# Designing a nanobody against a RusA family endodeoxyribonuclease

The target was a RusA family crossover junction endodeoxyribonuclease from Corynebacterium.

Target sequence: MTEPPISFFTEGKPAPQGSKNAYKCGNRVLLVEASKKLPAWRTAVKNEASQHIHTPQQGPISLTLTFHLPRPKTLPKKIIHMIKKPDLDKLIRSTCDALTGVAYIDDNQINQITAQKIYTPKGTPPGCHITINRTPEPTRR

Starting nanobody, numbered sequentially along the chain: QVQLQESGGGLVQAGGSLRLSCAASGSISSDSFMGWYRQAPGKQREFVAISFLNFPLYAGSVKGRFTISRDNAKNTVYLQMNSLEPEDTAVYYCNVLNLGLEYWGQGTQVTVSA

In silico complex, binder last:
């Protein structure tokens, strides 16, 4: 009935997508992605996903994303939750775009996302734990 | 409020195997980190392996030789250590990060002789 979930961890520095810098180029404004780490992050996600998924899935997709972000050494130990940049929604966007063509054909197939960002435990690699499921079909009655 | 009880350390010859266990008392969230760090004499404590949502992460030096597993019903994490090398000699510490609070075990000595 339900396909088993596909889970993996992509090591890397998660990077936001959709933050733009504006540059004047003559009489027009050019909008460029602000994060220089974005291409490396998207490549890391695509490469890792390709080792686990050989054919993009069709139909409805549920994603779970847990971003492990580095904890600054100067951050007080009482601070538990990661509430600094990068913004979670922009990390979701970069990661979902990188999975397109690997995990699914089109990101419009995604009908459920559960996501969080956390400080990674000391000494552990930063990255994202990604779980991909087919969304279950409703039971007919 | 969480107490950790480690077991399974000892002396083994190179190429041998050991299995470490760490049982946690008290209530542990299903999305806690449970894992292992180690400290060799004269060195800083280093990451070995963690389990998060039963998904394992390993330090590069142990990948392929060590396997972490977790029994959430027993609040217990295991470290199966195969193909041990003298460089694996260290005190191994259980580590739990639960609801933002960090807990450490007392440590168990692993000694790998040539």
């Amino acid at each position: 009935m339900t396909e088993p979930p596909i889970s993996f961890f992509t090591e890397g520095k998660p990077a936001p997508q959709g933050s733009k810098n504006a540059y004047k180029c003559g009489n027009r404004v050019l909008l460029v992605e602000a994060s220089k780490k974005l291409p490396a992050w998207r490549t890391a996600v695509k490469n890792e996903a390709s080792q686990h998924i050989h054919t993009p899935q069709q139909g409805p997709i549920s994603l779970t994303l847990t971003f492990h972000l580095p904890r600054p050494k100067t951050l007080p130990k009482k601070i538990i939750h990661m509430i600094k940049k990068p913004d979670l929604d922009k990390l979701i966007r970069s990661t979902c775009d990188a999975l397109t063509g690997v995990a699914y054909i089109d990101d419009n197939q995604i009908n459920q996302i559960t996501a969080q960002k956390i400080y990674t435990p000391k000494g552990t690699p930063p990255g994202c734990h990604i779980t991909i499921n087919r969304t279950p079909e409703p039971t007919r009655r | 409020q969480v107490q950790l009880q480690e077991s399974g350390g000892g002396l083994v010859q190179a190429g041998g195997s050991l299995r470490l266990s760490c049982a946690a008392s008290g209530s542990i969230s299903s999305d806690s980190f449970m894992g292992w760090y180690r400290q060799a004499p004269g060195k800083q404590r280093e990451f070995v392996a963690i389990s998060f949502l039963n998904f394992p992460l390993y330090a590069g030096s142990v990948k392929g030789r060590f396997t972490i597993s977790r029994d959430n019903a027993k609040n217990t994490v295991y470290l199966q250590m195969n193909s041990l090398e003298p460089e694996d000699t260290a005190v191994y510490y259980c580590n739990v990060l639960n609801l933002g609070l960090e807990y450490w075990g007392q440590g168990t000595q692993v000694t790998v002789s040539a």

All structures and effects were computed rather than measured, with each outcome reflecting a model's assessment of the interface.

## Design 1

The swaps F33V and I50Q were predicted to diminish binding sharply. In the starting nanobody, which served as the first reference, Phe33 in CDR1 lay against the target's His68, Ile118 and Pro121, while Ile50 in CDR2 met Pro121 and Thr124. The variant could not be placed reliably. Shrinking one hydrophobic side chain and making its neighbor polar may have left the target's Pro121 poorly covered.

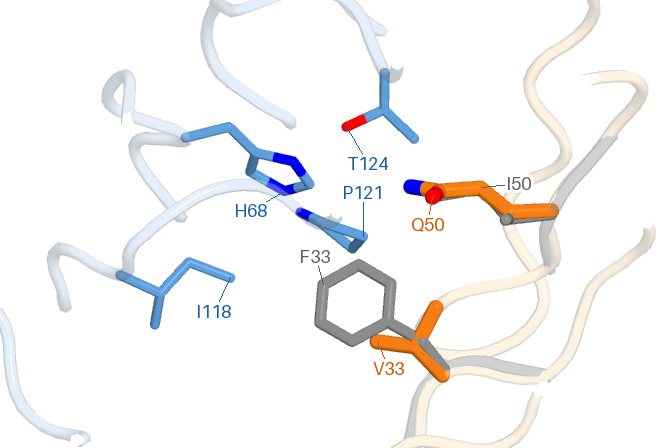
F33V and I50Q overlaid on the reference pose near target His68, Ile118, Pro121 and Thr124, with old side chains gray, new ones orange and target residues blue. Here and below, any dashes link polar atoms that lie close in one sampled model; some don't hold up in repeat predictions, and the text doesn't count them.

## Design 2

Combining F33Y, I50L and L53I underperformed badly in silico. Besides altering the two residues beside the target's Pro121, this design moved the branch point of CDR2's Leu53, which had touched target His129. The changes were chemically modest, yet no dependable binding mode emerged to show which mattered.

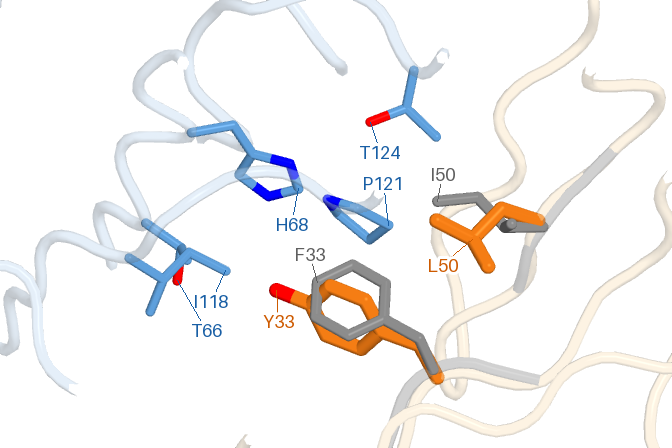
F33Y and I50L superimposed on the reference pose, with target His68, Ile118, Pro121 and Thr124.

## Design 3

With F55M and L57F, both in CDR2, predicted binding diminished steeply. Phe55 had spanned the target's Ser7, Phe8, Phe9 and His129, and Leu57 had rested against Phe9. The new pose was uncertain, but losing a flat ring at 55 or adding bulk at 57 could have spoiled the fit against these strands.

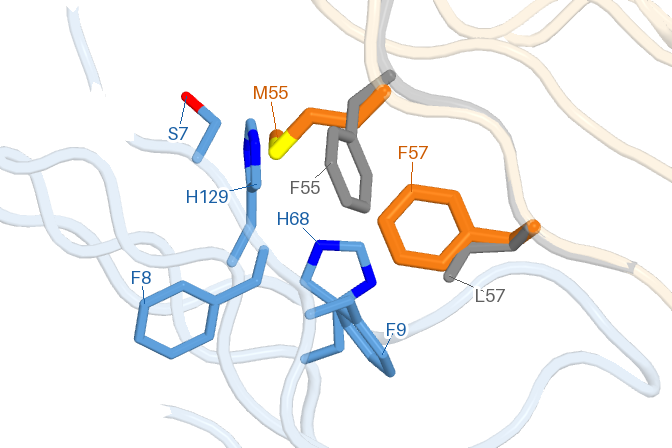
F55M and L57F laid onto the reference pose beside target Ser7, Phe8, Phe9 and His129.

## Design 4

A design carrying F52H and L53Y underperformed the reference in silico. In CDR2, Phe52 had contacted the target's Thr66, and Leu53 its His129. The swaps introduced a more polar ring and a bulkier side chain, respectively, but the modelled complex was too doubtful to implicate either.

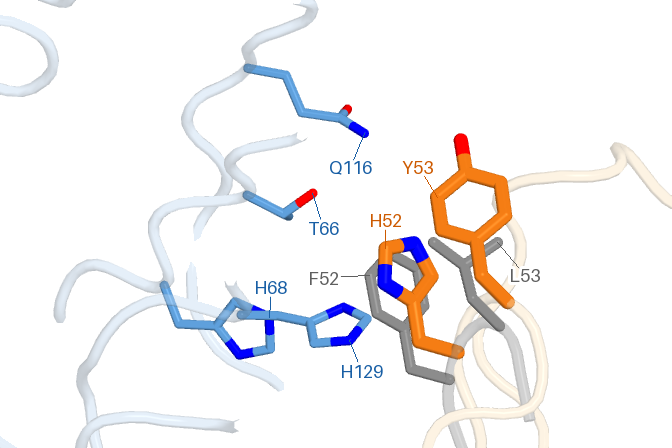
F52H and L53Y with target Thr66, His68, Gln116 and His129.

## Design 5

F33D together with L57I was predicted to diminish binding greatly, and no trustworthy pose was found. Aspartate put a charge where Phe33 had covered the target's Ile118 and Pro121, a likely cost because burying a carboxylate strips away its water. The reshaped side chain at 57, formerly against target Phe9, may also have contributed.

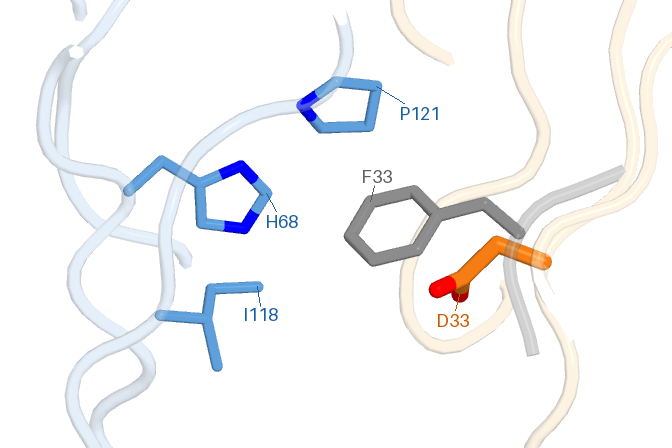
F33D overlaid on the reference pose near target His68, Ile118 and Pro121.

## Design 6

The triple swap F52Y, L53R and L97E outperformed the starting nanobody in silico and became the reference. The ring at 52 shifted from the target's Thr66 to Ile118, while Arg53 grazed Gln116 instead of meeting His129. In CDR3, Glu97 only brushed target Pro121, as leucine had.

Elsewhere, framework Phe47 gained the target's Pro125, and Phe33 lost His68. The binder thus seemed to settle differently, perhaps helped by the more hydrophobic partner for residue 52, though no swap could be credited alone.

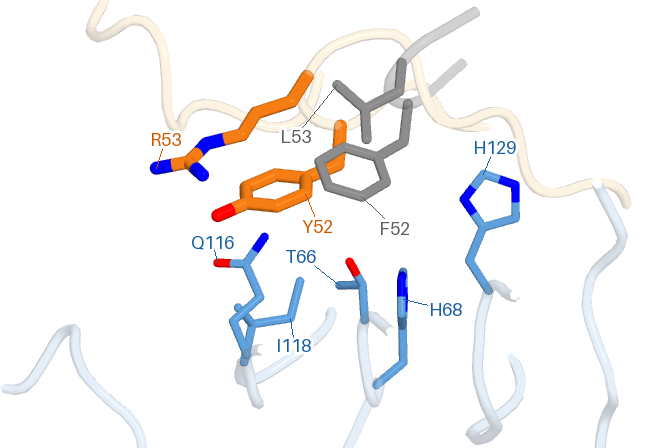
F52Y and L53R among target Thr66, His68, Gln116, Ile118 and His129.

## Design 7

Adding F55Y and L57V was predicted to boost binding substantially, and both were carried forward. Tyr55 kept phenylalanine's contact with the target's His129, and also leaned against His68 and formed a hydrogen bond to it. Val57 retained leucine's partners, target Phe9 and Pro125, with a smaller side chain. Tyrosine suits a histidine-lined surface because it offers both a ring and a hydroxyl. The new bond was a plausible source of the gain, although valine may have shared in it.

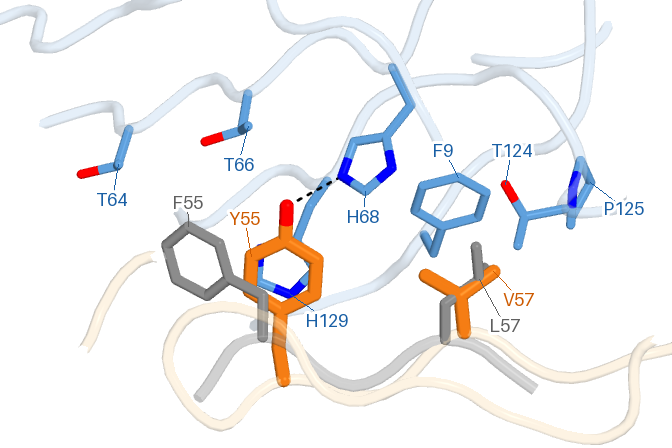
F55Y and L57V with target Phe9, His68, Pro125 and His129.

## Design 8

Y52F and L99Y left predicted binding essentially unchanged, so neither was kept. Phe52 met the target's Ile118 just as tyrosine had, suggesting that the hydroxyl was dispensable there. In CDR3, Tyr99 made fuller contact with target Ile80 than leucine's glancing touch, but this brought no net benefit.

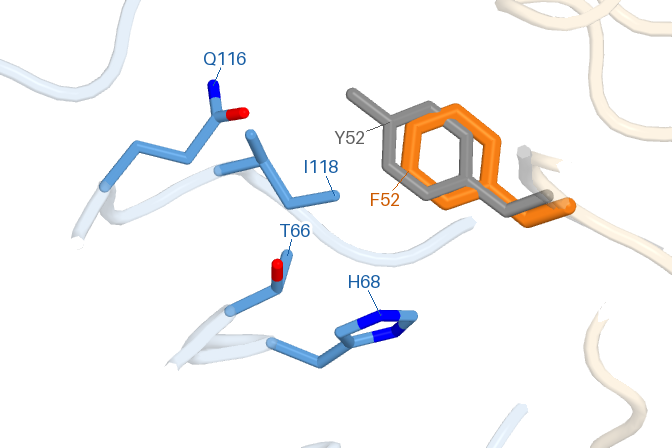
Y52F beside target Thr66, His68, Gln116 and Ile118.

## Design 9

The swaps Y52A, R53G and Y55V underperformed severely in silico, yielding no credible pose. They removed the ring facing the target's Ile118, the side chain near Gln116 and the tyrosine that engaged His68 and His129. The small replacements probably left CDR2 too little surface to meet the target's strands.

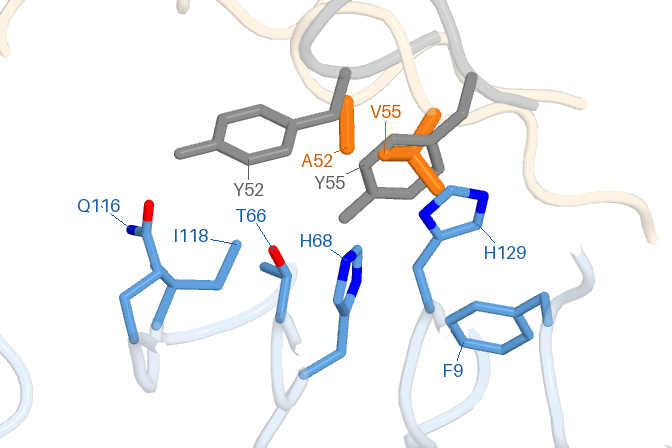
Y55V and Y52A superimposed on the reference pose near target His68, Gln116, Ile118 and His129.

## Design 10

F33A, Y52G and L99A together were predicted to diminish binding drastically. Phe33 and Tyr52 had both rested on the target's Ile118, with Phe33 also covering Pro121, whereas Leu99 had merely skimmed Ile80. The model could not position this variant with confidence. Losing both rings around Ile118 seemed the likeliest cause.

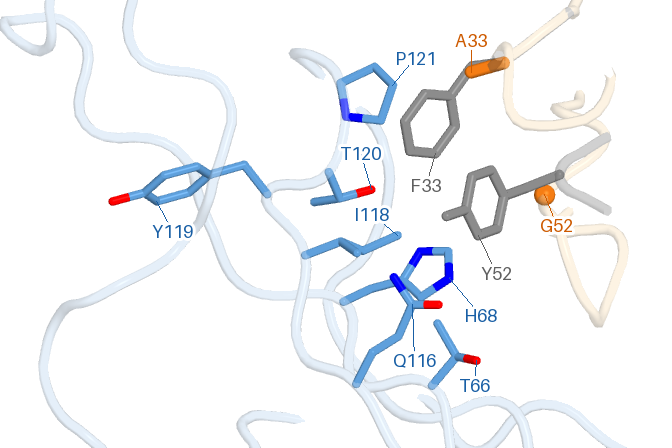
F33A and Y52G laid onto the reference pose beside target Ile118, Tyr119, Thr120 and Pro121.

## Design 11

When Y55R, L99P and G100D were introduced, the design underperformed by a wide margin in silico. Arginine replaced the ring that had fitted against the target's His68 and His129. In CDR3, Leu99 had lightly touched target Ile80, and Gly100 both Lys77 and Ile80. With no reliable pose, the lost tyrosine could not be separated from the backbone constraints of adding proline and removing glycine.

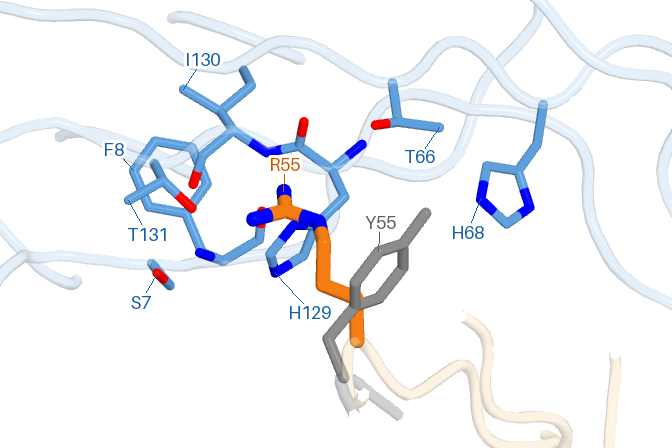
Y55R overlaid on the reference pose near target Thr66, His68 and His129.

## Design 12

S32A, P56G and N98Q, one swap in each CDR, were predicted to boost binding, and this design became the reference. Residues 32 and 98 had no persistent target contact before or after, and Gly56 gave up proline's faint touch on target Phe9. The contacts did not explain the gain. One possibility was that glycine let the backbone between Tyr55 and Val57 sit more comfortably.

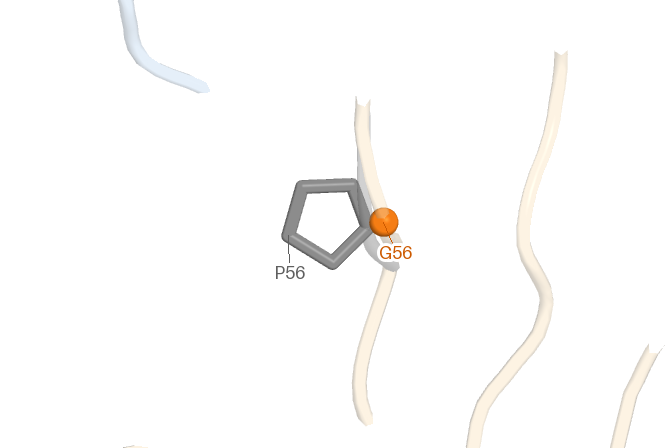
P56G, with no target residue close enough to be drawn.

## Design 13

The combination of F33S, V57I and L99P fell far short of the reference in silico. Ser33 lost the target's Ile118 and only grazed Pro121. Yet Ile57 added His68 to valine's partners, Phe9 and Pro125, and Pro99 sat more closely against Ile80.

The binder's Ile50 also gained contact with target Pro121, Tyr52 reached His68, and Arg53 formed a hydrogen bond to Gln116. These additions did not rescue the design, perhaps because they could not replace hydrophobic bulk at 33.

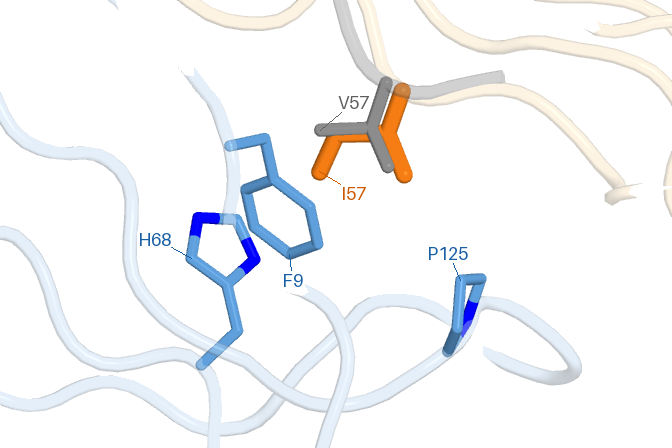
V57I with target Phe9, His68 and Pro125.

## Design 14

Two leucine swaps, Y52L and R53L, were predicted to diminish binding. Whereas Tyr52 had lain firmly against the target's Ile118, Leu52 made only marginal contact with it and His68. Leu53 brushed Gln116 much as arginine had. The looser contact suggested that a ring filled position 52 better, though losing the polar side chain at 53 may also have mattered.

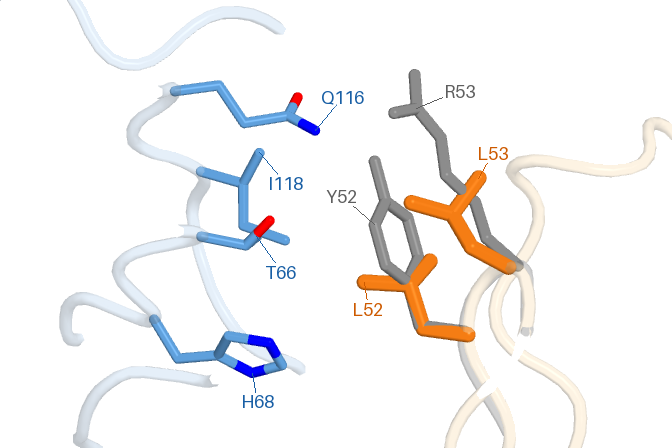
Y52L and R53L near target Thr66, His68, Gln116 and Ile118.

## Design 15

F33Y, Y52F and Y55F, each adding or removing a hydroxyl, underperformed heavily in silico and left the pose unresolved. Phe52 had been tolerated in design 8, which pointed toward the other swaps. Phe55 could not supply tyrosine's side-chain hydrogen bond to the target's His68. Tyr33, also present in design 2, may have pushed a polar group into the nonpolar contact with target Ile118 and Pro121.

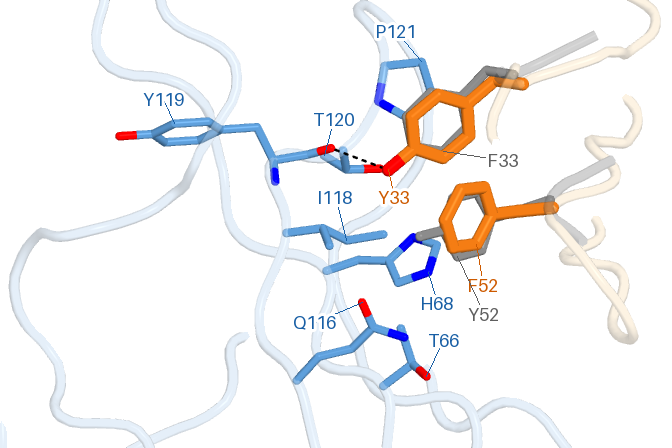
F33Y and Y52F beside target His68, Ile118, Thr120 and Pro121.

## Design 16

Predicted binding diminished markedly with Y52K, Y55R and L99F, and no convincing complex was obtained. Flexible, positively charged chains replaced the rings facing the target's Ile118, His68 and His129, probably matching those surfaces poorly. Phe99 seemed a less likely cause, since design 8 had accommodated a ring near target Ile80.

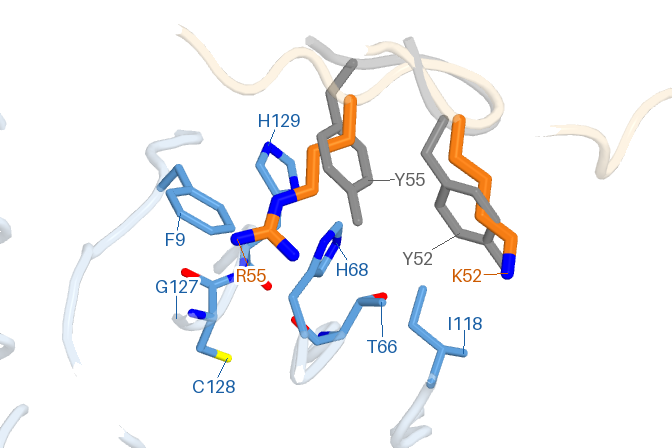
Y55R and Y52K superimposed on the reference pose near target His68, Ile118 and His129.

## Design 17

F33I, I50L and E97M performed on a par with the reference in silico and were not retained. Ile33 kept the target's Pro121 but exchanged Ile118 for Thr120, while Leu50 preserved the contact with Thr124. Met97 extended beyond glutamate's partner, Pro121, to Tyr119 and Thr120.

The binder's Leu99 and Leu101 gained contacts with target Ile80 and Lys77, respectively, while Phe47 lost Gly123. A ring at 33 was therefore not indispensable in this setting, possibly because methionine helped cover the same stretch of target.

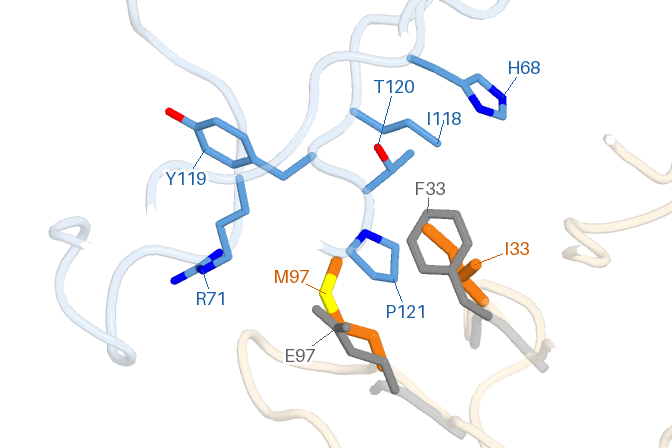
F33I and E97M with target Ile118, Tyr119, Thr120 and Pro121.

## The final design

Design 12 was the best overall, with a confidently modelled interface and predicted binding far stronger than at the start. It carried S32A, F52Y, L53R, F55Y, P56G, L57V, L97E and N98Q.

Final sequence: QVQLQESGGGLVQAGGSLRLSCAASGSISSDAFMGWYRQAPGKQREFVAISYRNYGVYAGSVKGRFTISRDNAKNTVYLQMNSLEPEDTAVYYCNVEQLGLEYWGQGTQVTVSA

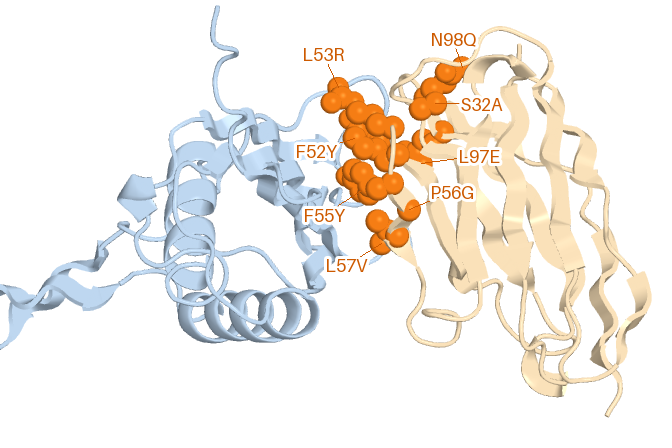
The final complex, with the target pale blue, the binder pale orange and side chains that differ from the start shown as orange spheres.

## What the target wants from a binder

The predictions favored a largely hydrophobic surface covering the target's strands and its loop from Pro121 to Pro125. Because swaps were always made in groups, each preference remained an inference.

On the strands, they favored tyrosine at binder position 55, lying against target His68 and His129 and hydrogen bonding to His68. Position 52 suited an aromatic ring, tyrosine or phenylalanine, against Ile118. A compact valine at 57 served to contact Phe9 and the loop's Pro125.

Toward the loop, position 33 suited a sizeable nonpolar side chain over target Pro121: phenylalanine, or isoleucine with accompanying swaps. Isoleucine or leucine at 50 met Thr124, and glutamate or methionine at 97 met Pro121. Two framework residues, never varied, completed the interface: Tyr37 formed a hydrogen bond to the backbone of target Lys122, and Phe47 covered Gly123 through Pro125.

The predictions disfavored designs with small or polar residues at 33, nonaromatic residues at 52, or any tested replacement for Tyr55. Extra contact with the target's Ile80 brought no evident advantage, and added contacts elsewhere did not by themselves signal stronger predicted binding.